Fitting a minibinder to Weissella lactoylglutathione lyase

How does a small protein grip a surface where charged and oily side chains lie side by side? This site on lactoylglutathione lyase from Weissella mixes arginines and acidic residues with aromatic rings, spread over helices and loops. A binder has to cover nonpolar surface while leaving each charge a partner or access to water.

The target sequence is: MRVRKFSPLQIPAKNVPNAVRFYREVFDLPTEFGINESRHLYFDQHAIVFTEDPAAEPITVQVVVRDHRESVENHFINYEVKESKPAAESDDGRHIIFYLDDIDGNHIEVIANK

The starting binder, 70 residues long, is: MIKEFEYAGWKVKLIQDGNKVTMHRISPRGRKLKSRFLFPGEVDDEYFKIAIEEAKNTVEFMNELARKNS

Modelled complex:
Amino acid sequence: MRVRKFSPLQIPAKNVPNAVRFYREVFDLPTEFGINESRHLYFDQHAIVFTEDPAAEPITVQVVVRDHRESVENHFINYEVKESKPAAESDDGRHIIFYLDDIDGNHIEVIANK
Amino acid sequence: MIKEFEYAGWKVKLIQDGNKVTMHRISPRGRKLKSRFLFPGEVDDEYFKIAIEEAKNTVEFMNELARKNS
């Protein structure tokens, strides 16, 4: 997927390494890894930071992608991603909103082109 | 350098070119995923071994995700 916007830039996680893997694999976001495990993904010039907080309330993450509906659907199949509810048309009629949950119960809205 | 292996039902191929490692994967269901760069944050004598371990951790994670979503 080709991410255009990503918000917020801080995400609570129960297992930070696996949260990083989820967002890295699903959204094609670059990261570094090594002896000291990375807690960051990068979007444009910004760091997306994962904080260990098992008691945090679920948040909603919004991801705007440059991809069209079919490309996003094929990507979800290839990466074993399940939609949490049926996709919906945006209010302006120009976008499709997909709904996912991450591995820690945070909600994700993926906003793609029709 | 090239390392090919099977792990947790995945076919994995890692290709090192300088300080970059590219990961190629075929899933247990036979799907070829898009190649991905693995970037070890620290470059040392064990650099490629760290990439192998991350590849194994990644495919284990993807199996967990698939099981949860089945």
């Amino acid at each position: 997927m080709r991410v255009r916007k990503f918000s917020p830039l801080q995400i609570p996680a129960k297992n930070v390494p696996n949260a990083v893997r989820f967002y890295r694999e699903v959204f094609d976001l670059p990261t570094e890894f090594g002896i000291n495990e990375s807690r960051h993904l990068y979007f444009d010039q910004h760091a997306i930071v994962f904080t260990e907080d098992p008691a945090a309330e679920p948040i909603t993450v919004q991801v705007v992608v440059r991809d069209h509906r079919e490309s996003v659907e094929n990507h979800f199949i290839n990466y074993e991603v399940k939609e949490s509810k049926p996709a919906a048309e945006s209010d302006d009629g120009r976008h499709i909103i997909f709904y996912l949950d991450d591995i820690d119960g945070n909600h994700i809205e993926v906003i793609a082109n029709k | 350098m090239i390392k090919e292996f099977e792990y947790a039902g995945w076919k994995v191929k890692l290709i090192q070119d300088g300080n970059k490692v590219t990961m190629h994967r075929i899933s247990p269901r036979g799907r070829k995923l898009k190649s991905r760069f693995l970037f070890p944050g620290e470059v040392d004598d064990e650099y490629f071994k760290i990439a192998i371990e991350e590849a194994k951790n990644t495919v284990e994670f993807m199996n967990e995700l698939a099981r949860k979503n089945s």

All structures and outcomes here are computed rather than measured, with each effect drawn from a comparison of predicted interfaces. Each design is made from the best design so far and compared with it, and mutations always refer to the binder.

Q: What is F39M predicted to do to binding?

A: It enhances predicted binding. In a binder loop, Phe39 makes a backbone-to-backbone hydrogen bond with target Phe33. Met39 instead lies against target Pro30 and Thr31, while binder Met23 reaches target Phe33 and binder Ile50 leaves it. The flexible methionine may help the binder settle against this target loop. F39M is carried forward.

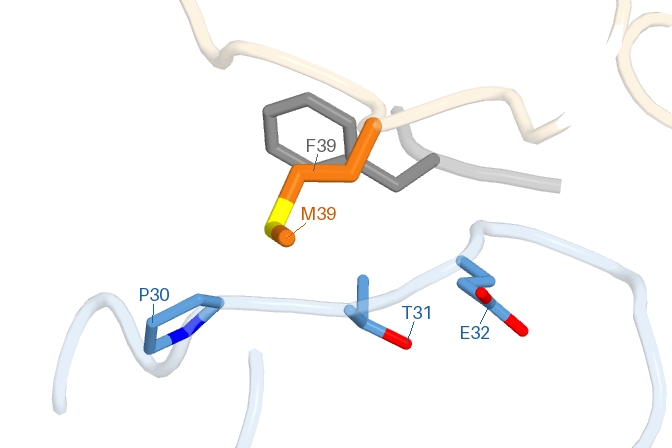
F39M near target Pro30, Thr31 and Glu32, with the old binder laid onto the new pose, the old side chain gray, the new one orange and target residues blue. In every panel, a dashed line is a polar contact in that particular model; only those that persist from model to model count as bonds in the text.

Q: If M23A were built, would it be expected to beat the best design so far?

A: Probably not; it is predicted to fall short. Met23, on the binder's third strand, rests against target Phe33, whereas Ala23 has no lasting contact. Binder Met39 and Ile50 take up contact with that ring, but apparently do not make up for the lost side chain. Met23 stays.

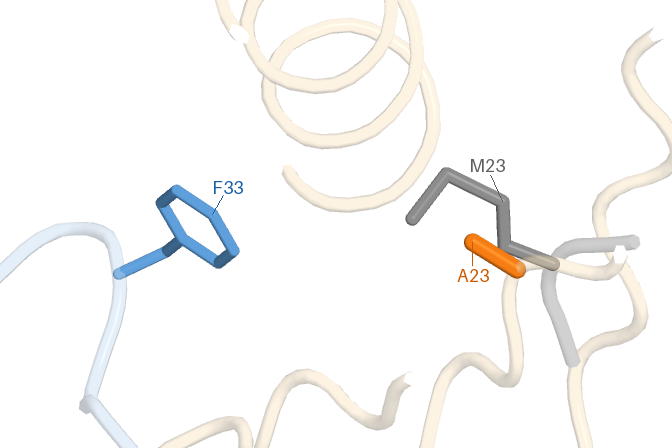
M23A beside target Phe33.

Q: Which word fits the predicted binding of F61N, stronger or weaker?

A: Weaker, by a wide margin. Phe61 projects from the binder's helix into a patch formed by target Asn18, Arg21, Phe22 and Ile103. With Asn61, the binder cannot be placed reliably, so there are no new contacts to read. A small polar amide is probably a poor substitute for a ring that covers nonpolar surface.

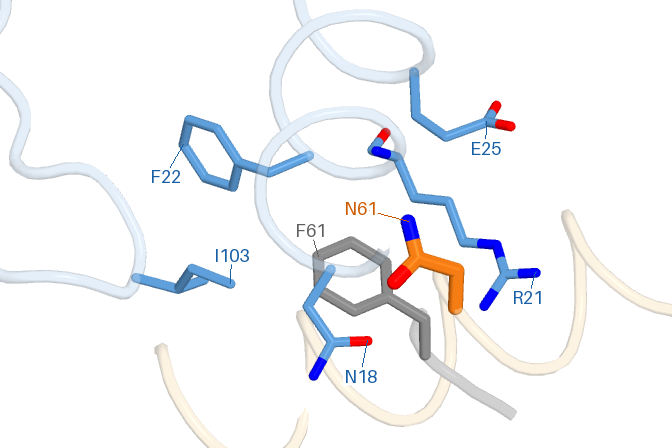
F61N among target Asn18, Arg21, Phe22, Glu25 and Ile103.

Q: Does L38Q reduce the binder's predicted affinity?

A: Yes, predicted affinity falls. Leu38, on the binder's fourth strand, both touches target Phe33 and hydrogen-bonds with it backbone to backbone. Gln38 makes its backbone bond with target Thr31 instead and leaves the ring, as does binder Met23. A nonpolar side chain seems the better neighbor for this aromatic residue.

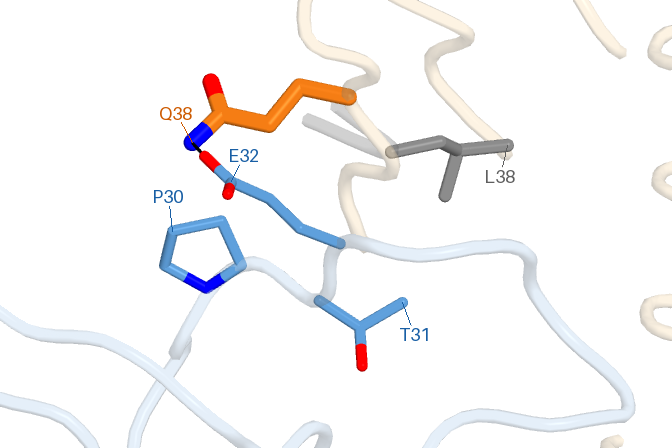
L38Q near target Pro30, Thr31 and Glu32, with the old binder superimposed on the new pose.

Q: How would you rate N57Y: helps, hurts or neutral?

A: It hurts predicted binding. On the binder's helix, Asn57 only grazes target Arg21, and Tyr57 lies more fully against it. However, binder Met23 loses target Phe33, and binder Arg36 loses its hydrogen bond to the backbone of target Leu29. Losses elsewhere may outweigh the local gain.

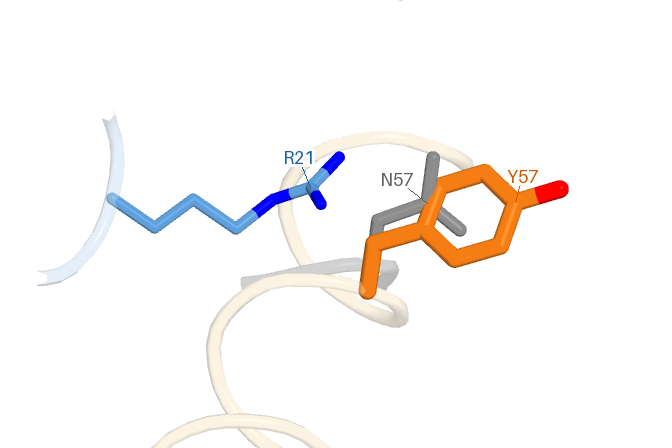
N57Y beside target Arg21.

Q: Quick question: is F61D expected to make the binder bind better?

A: No, predicted binding is far worse. As with asparagine, no dependable bound arrangement emerges. Aspartate removes the ring that meets target Phe22 and Ile103, and burying its charge there would probably be costly, even with target Arg21 nearby.

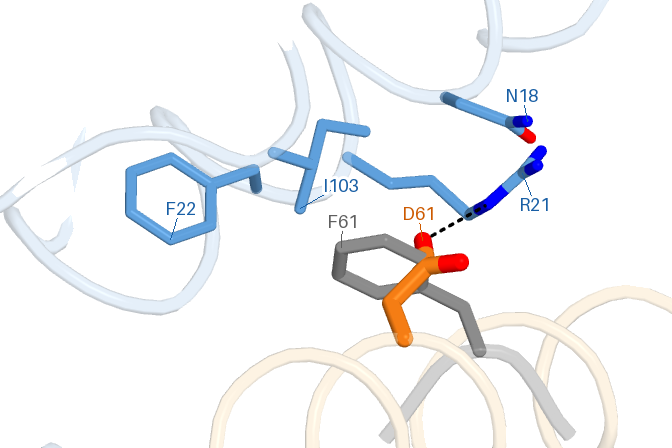
F61D among target Asn18, Arg21, Phe22 and Ile103.

Q: What does R29K + M39F + S70Q do to modelled binding?

A: It impairs modelled binding. All three positions lie in binder loops. Lys29 preserves the salt bridge that Arg29 makes with target Glu80, and neither Ser70 nor Gln70 holds onto the target. Phe39 gives up methionine's contacts with target Pro30 and Thr31 and just brushes target Gly34. That loss could matter, but the mutations are not separated here.

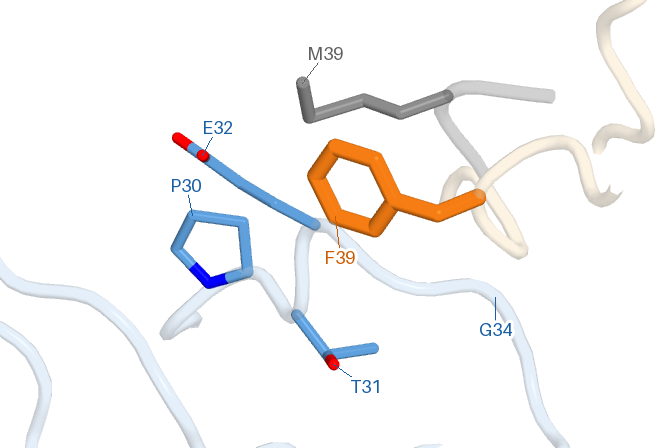
M39F near target Pro30, Thr31, Glu32 and Gly34.

Q: Would L33Y + M39H + Y47W, once built, be likely to outdo the best design so far?

A: Probably not; its computed binding is weaker. On the binder's fourth strand, Tyr33 keeps leucine's contacts with target Asn78 and Tyr79 and adds a hydrogen bond to the Asn78 backbone. In the helix, binder Trp47 trades tyrosine's contact with target Ile35 for target Phe33 and Gly34. Binder His39, though, loses target Pro30 and Thr31. New contacts do not guarantee a better interface.

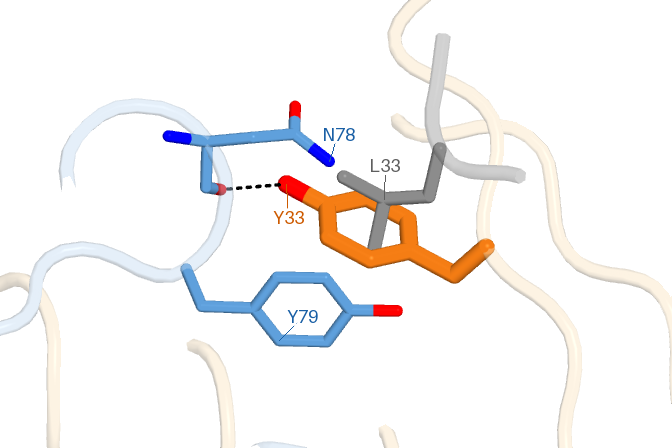
L33Y beside target Asn78 and Tyr79.

Q: Is L33F predicted to make binding stronger or weaker?

A: Weaker, in the prediction. Binder Phe33 touches target Asn78 and Tyr79 just as Leu33 does, so the local contacts do not explain the drop. The bulkier ring may displace the strand, since binder Arg36 loses its hold on target Arg24.

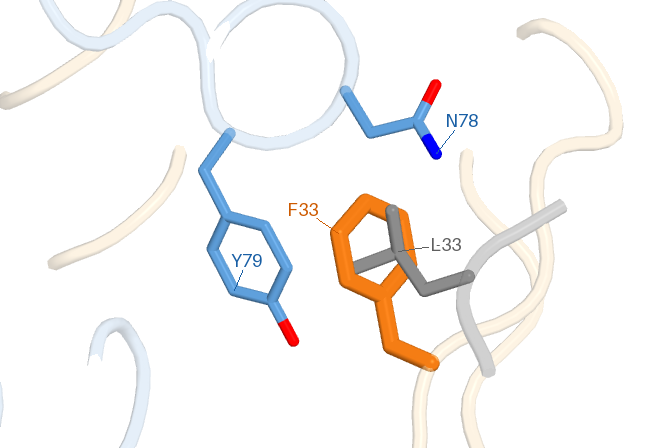
L33F beside target Asn78 and Tyr79.

Q: Does R25Y lower the expected affinity?

A: Yes, expected affinity drops sharply. Arg25, on the binder's third strand, forms a salt bridge with target Glu25, while Tyr25 finds no stable partner. Binder Ser35 gains a hydrogen bond to that glutamate, but a neutral hydroxyl seems unable to stand in for the positive charge.

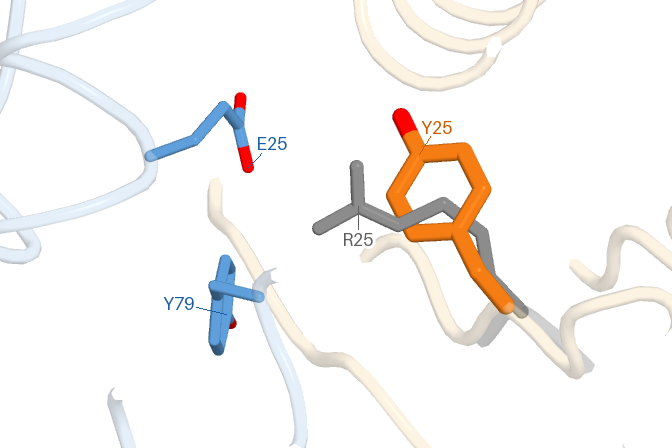
R25Y near target Glu25 and Tyr79.

Q: Does L33E + M39R + N57D help, hurt or make no difference?

A: It hurts computed binding. Binder Asp57 turns a faint contact with target Arg21 into a salt bridge. Against that, binder Glu33 keeps target Tyr79 but loses Asn78, binder Arg39 has none of methionine's contacts, and the bridge from binder Arg29 to target Glu80 disappears. The new charge pair apparently cannot offset the rest.

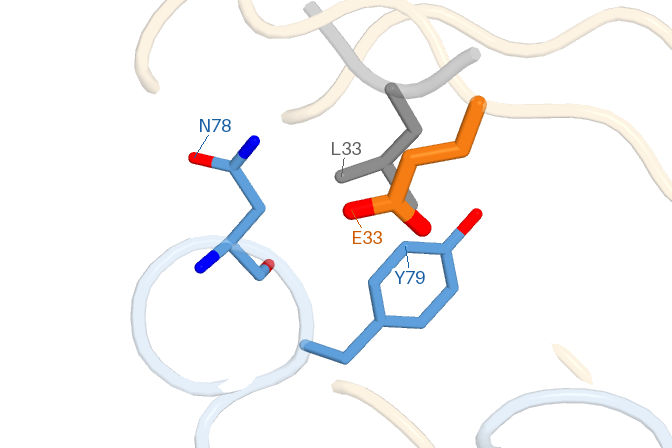
L33E beside target Asn78 and Tyr79.

Q: Should we expect L65P to bind the target better?

A: No, it is predicted to bind much worse. Leu65, in the binder's helix, leans on target Phe22. Pro65 loses that contact, the binder shifts, and its distant Leu38 and Met39 come away from target Phe33 and Pro30, respectively. Proline lacks the backbone hydrogen that a helix needs, so distortion probably adds to the lost packing.

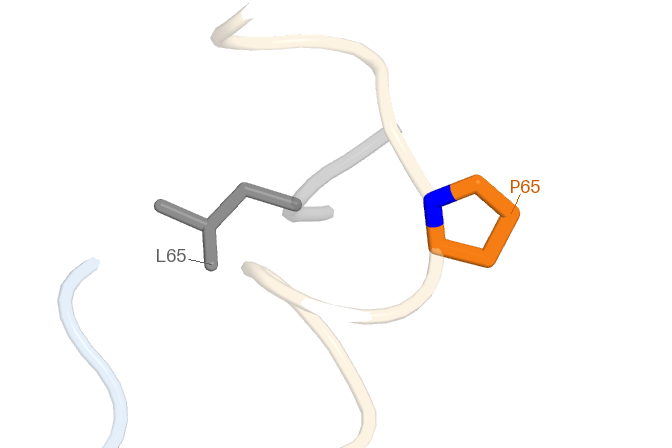
L65P, with the old binder overlaid on the new pose and no target residue near enough to draw.

Q: How does R25T + K32D + L33Q affect predicted binding?

A: It impairs predicted binding. Binder Thr25 loses arginine's salt bridge to target Glu25. Binder Gln33 hydrogen-bonds to that glutamate and keeps target Tyr79, though not Asn78, while binder position 32 has no steady contact before or after. Given R25Y, the missing bridge is a plausible cause, although this design does not isolate it.

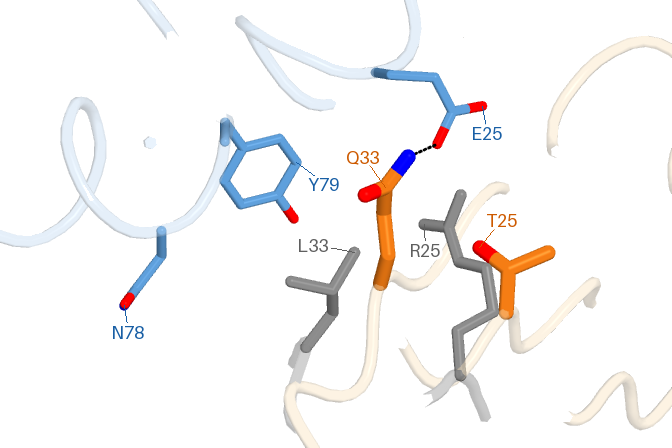
L33Q and R25T near target Glu25, Asn78 and Tyr79.

Q: Suppose K34Y + M39H + A66Y were made. Would it beat the best design so far?

A: Probably not; they are predicted to be about even. Binder Lys34 scarcely meets target Tyr79, whereas Tyr34 hydrogen-bonds to it through the strand's backbone. Binder Tyr66 touches target Glu80 as alanine does, and binder His39 loses target Pro30 and Thr31. Gains and losses may cancel, and the design with F39M alone remains the best so far.

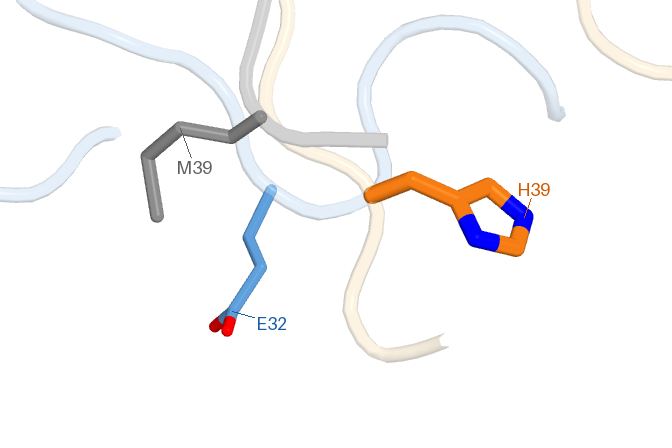
M39H near target Glu32, with the old binder laid onto the new pose.

Q: Stronger or weaker: what is the prediction for R31E + N57Q + A66L?

A: Predicted binding is far weaker. On the binder's fourth strand, Arg31 rests against target Ile77, while Glu31 only skims target Asn78. Binder Gln57 and Leu66 keep much the same contacts as the residues they replace. Reversing a charge in the neighborhood of target Glu80 may be unfavorable, but no single mutation can be blamed.

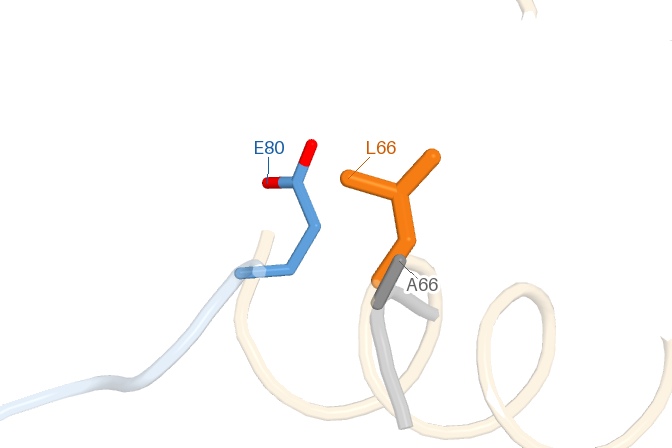
A66L beside target Glu80.

Q: Does R36T + E54V + F61L reduce the modelled affinity?

A: Yes, modelled affinity falls greatly. On the fourth strand, binder Arg36 forms salt bridges with target Glu25 and Asp28 and hydrogen bonds to the target backbone, all of which Thr36 loses. In the helix, binder Val54 cannot keep glutamate's bridges to target Arg21 and Arg24. Binder Leu61 retains the ring's partners except target Asn18. The lost charge pairs probably matter, though each mutation's share is unknown.

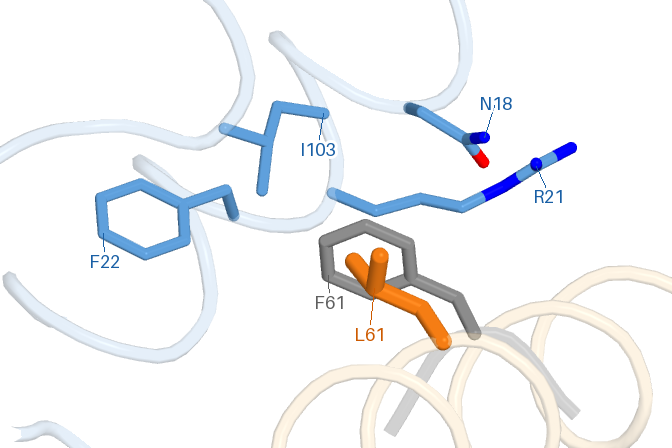
F61L among target Asn18, Arg21, Phe22 and Ile103.

Q: How does W10A + L33Q + M39F rate: helpful, harmful or neutral?

A: It helps predicted binding. Binder Gln33 keeps leucine's contact with target Tyr79 and hydrogen-bonds to the backbone of target Asn78. Binder Phe39 meets target Phe33 in place of Pro30 and Thr31. Along the fourth strand, binder Lys34, Ser35 and Arg36 gain hydrogen bonds to target Tyr79, Glu25 and Asp28, respectively. Neither Trp10 nor Ala10, on the binder's second strand, steadily touches the target, so any effect there is probably indirect. L33Q and M39F each also appear in designs that fare worse, so the credit belongs to the combination, which is carried forward.

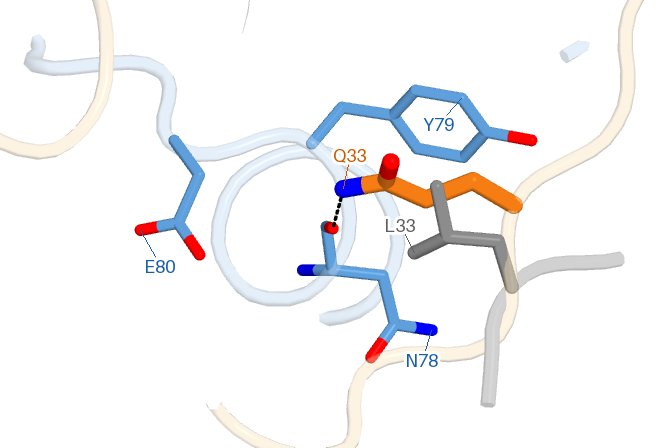
L33Q near target Asn78, Tyr79 and Glu80.

This design is the best overall, and its sequence is: MIKEFEYAGAKVKLIQDGNKVTMHRISPRGRKQKSRFLFPGEVDDEYFKIAIEEAKNTVEFMNELARKNS

Because position 39 returns to phenylalanine, it differs from the start only by W10A + L33Q. Its interface is modelled with confidence, and its predicted binding is far better than that of the start.

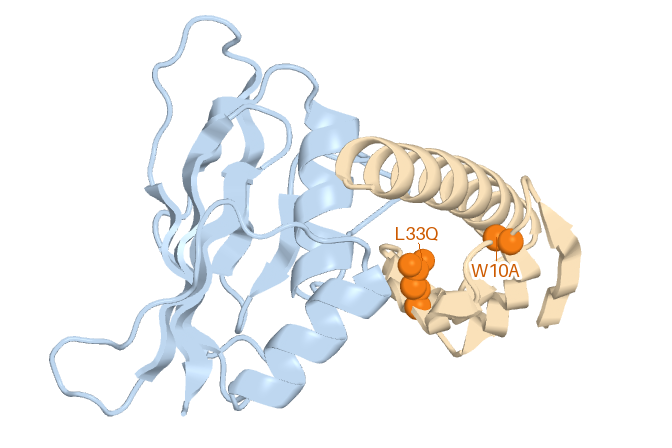
The whole final complex, with the target pale blue, the binder pale orange and the side chains changed by W10A + L33Q as orange spheres.

So what does this target want? The predictions favor nonpolar cover in two places: binder Phe61 and Leu65 over the patch around target Phe22, and binder Leu38 against the target loop from Pro30 to Phe33, where the backbones also pair. Methionine is favored over alanine at binder position 23. Whether methionine or phenylalanine serves better at 39 seems to depend on the rest of the sequence.

Around those patches, the predictions favor matched charges, most clearly binder Arg25 against target Glu25. The best design also pairs binder Arg29 with target Glu80, binder Arg36 with target Asp28, and binder Glu54 with target Arg21 and Arg24, and it keeps binder Arg31, though none of these is tested alone. At binder position 33, a hydrogen-bonding glutamine is favored in company with Ala10.

On the binder, the predictions argue against small polar residues at 61, proline at 65, glutamine at 38, aromatic rings at 33 or 57, and giving up an established salt bridge for a new contact elsewhere.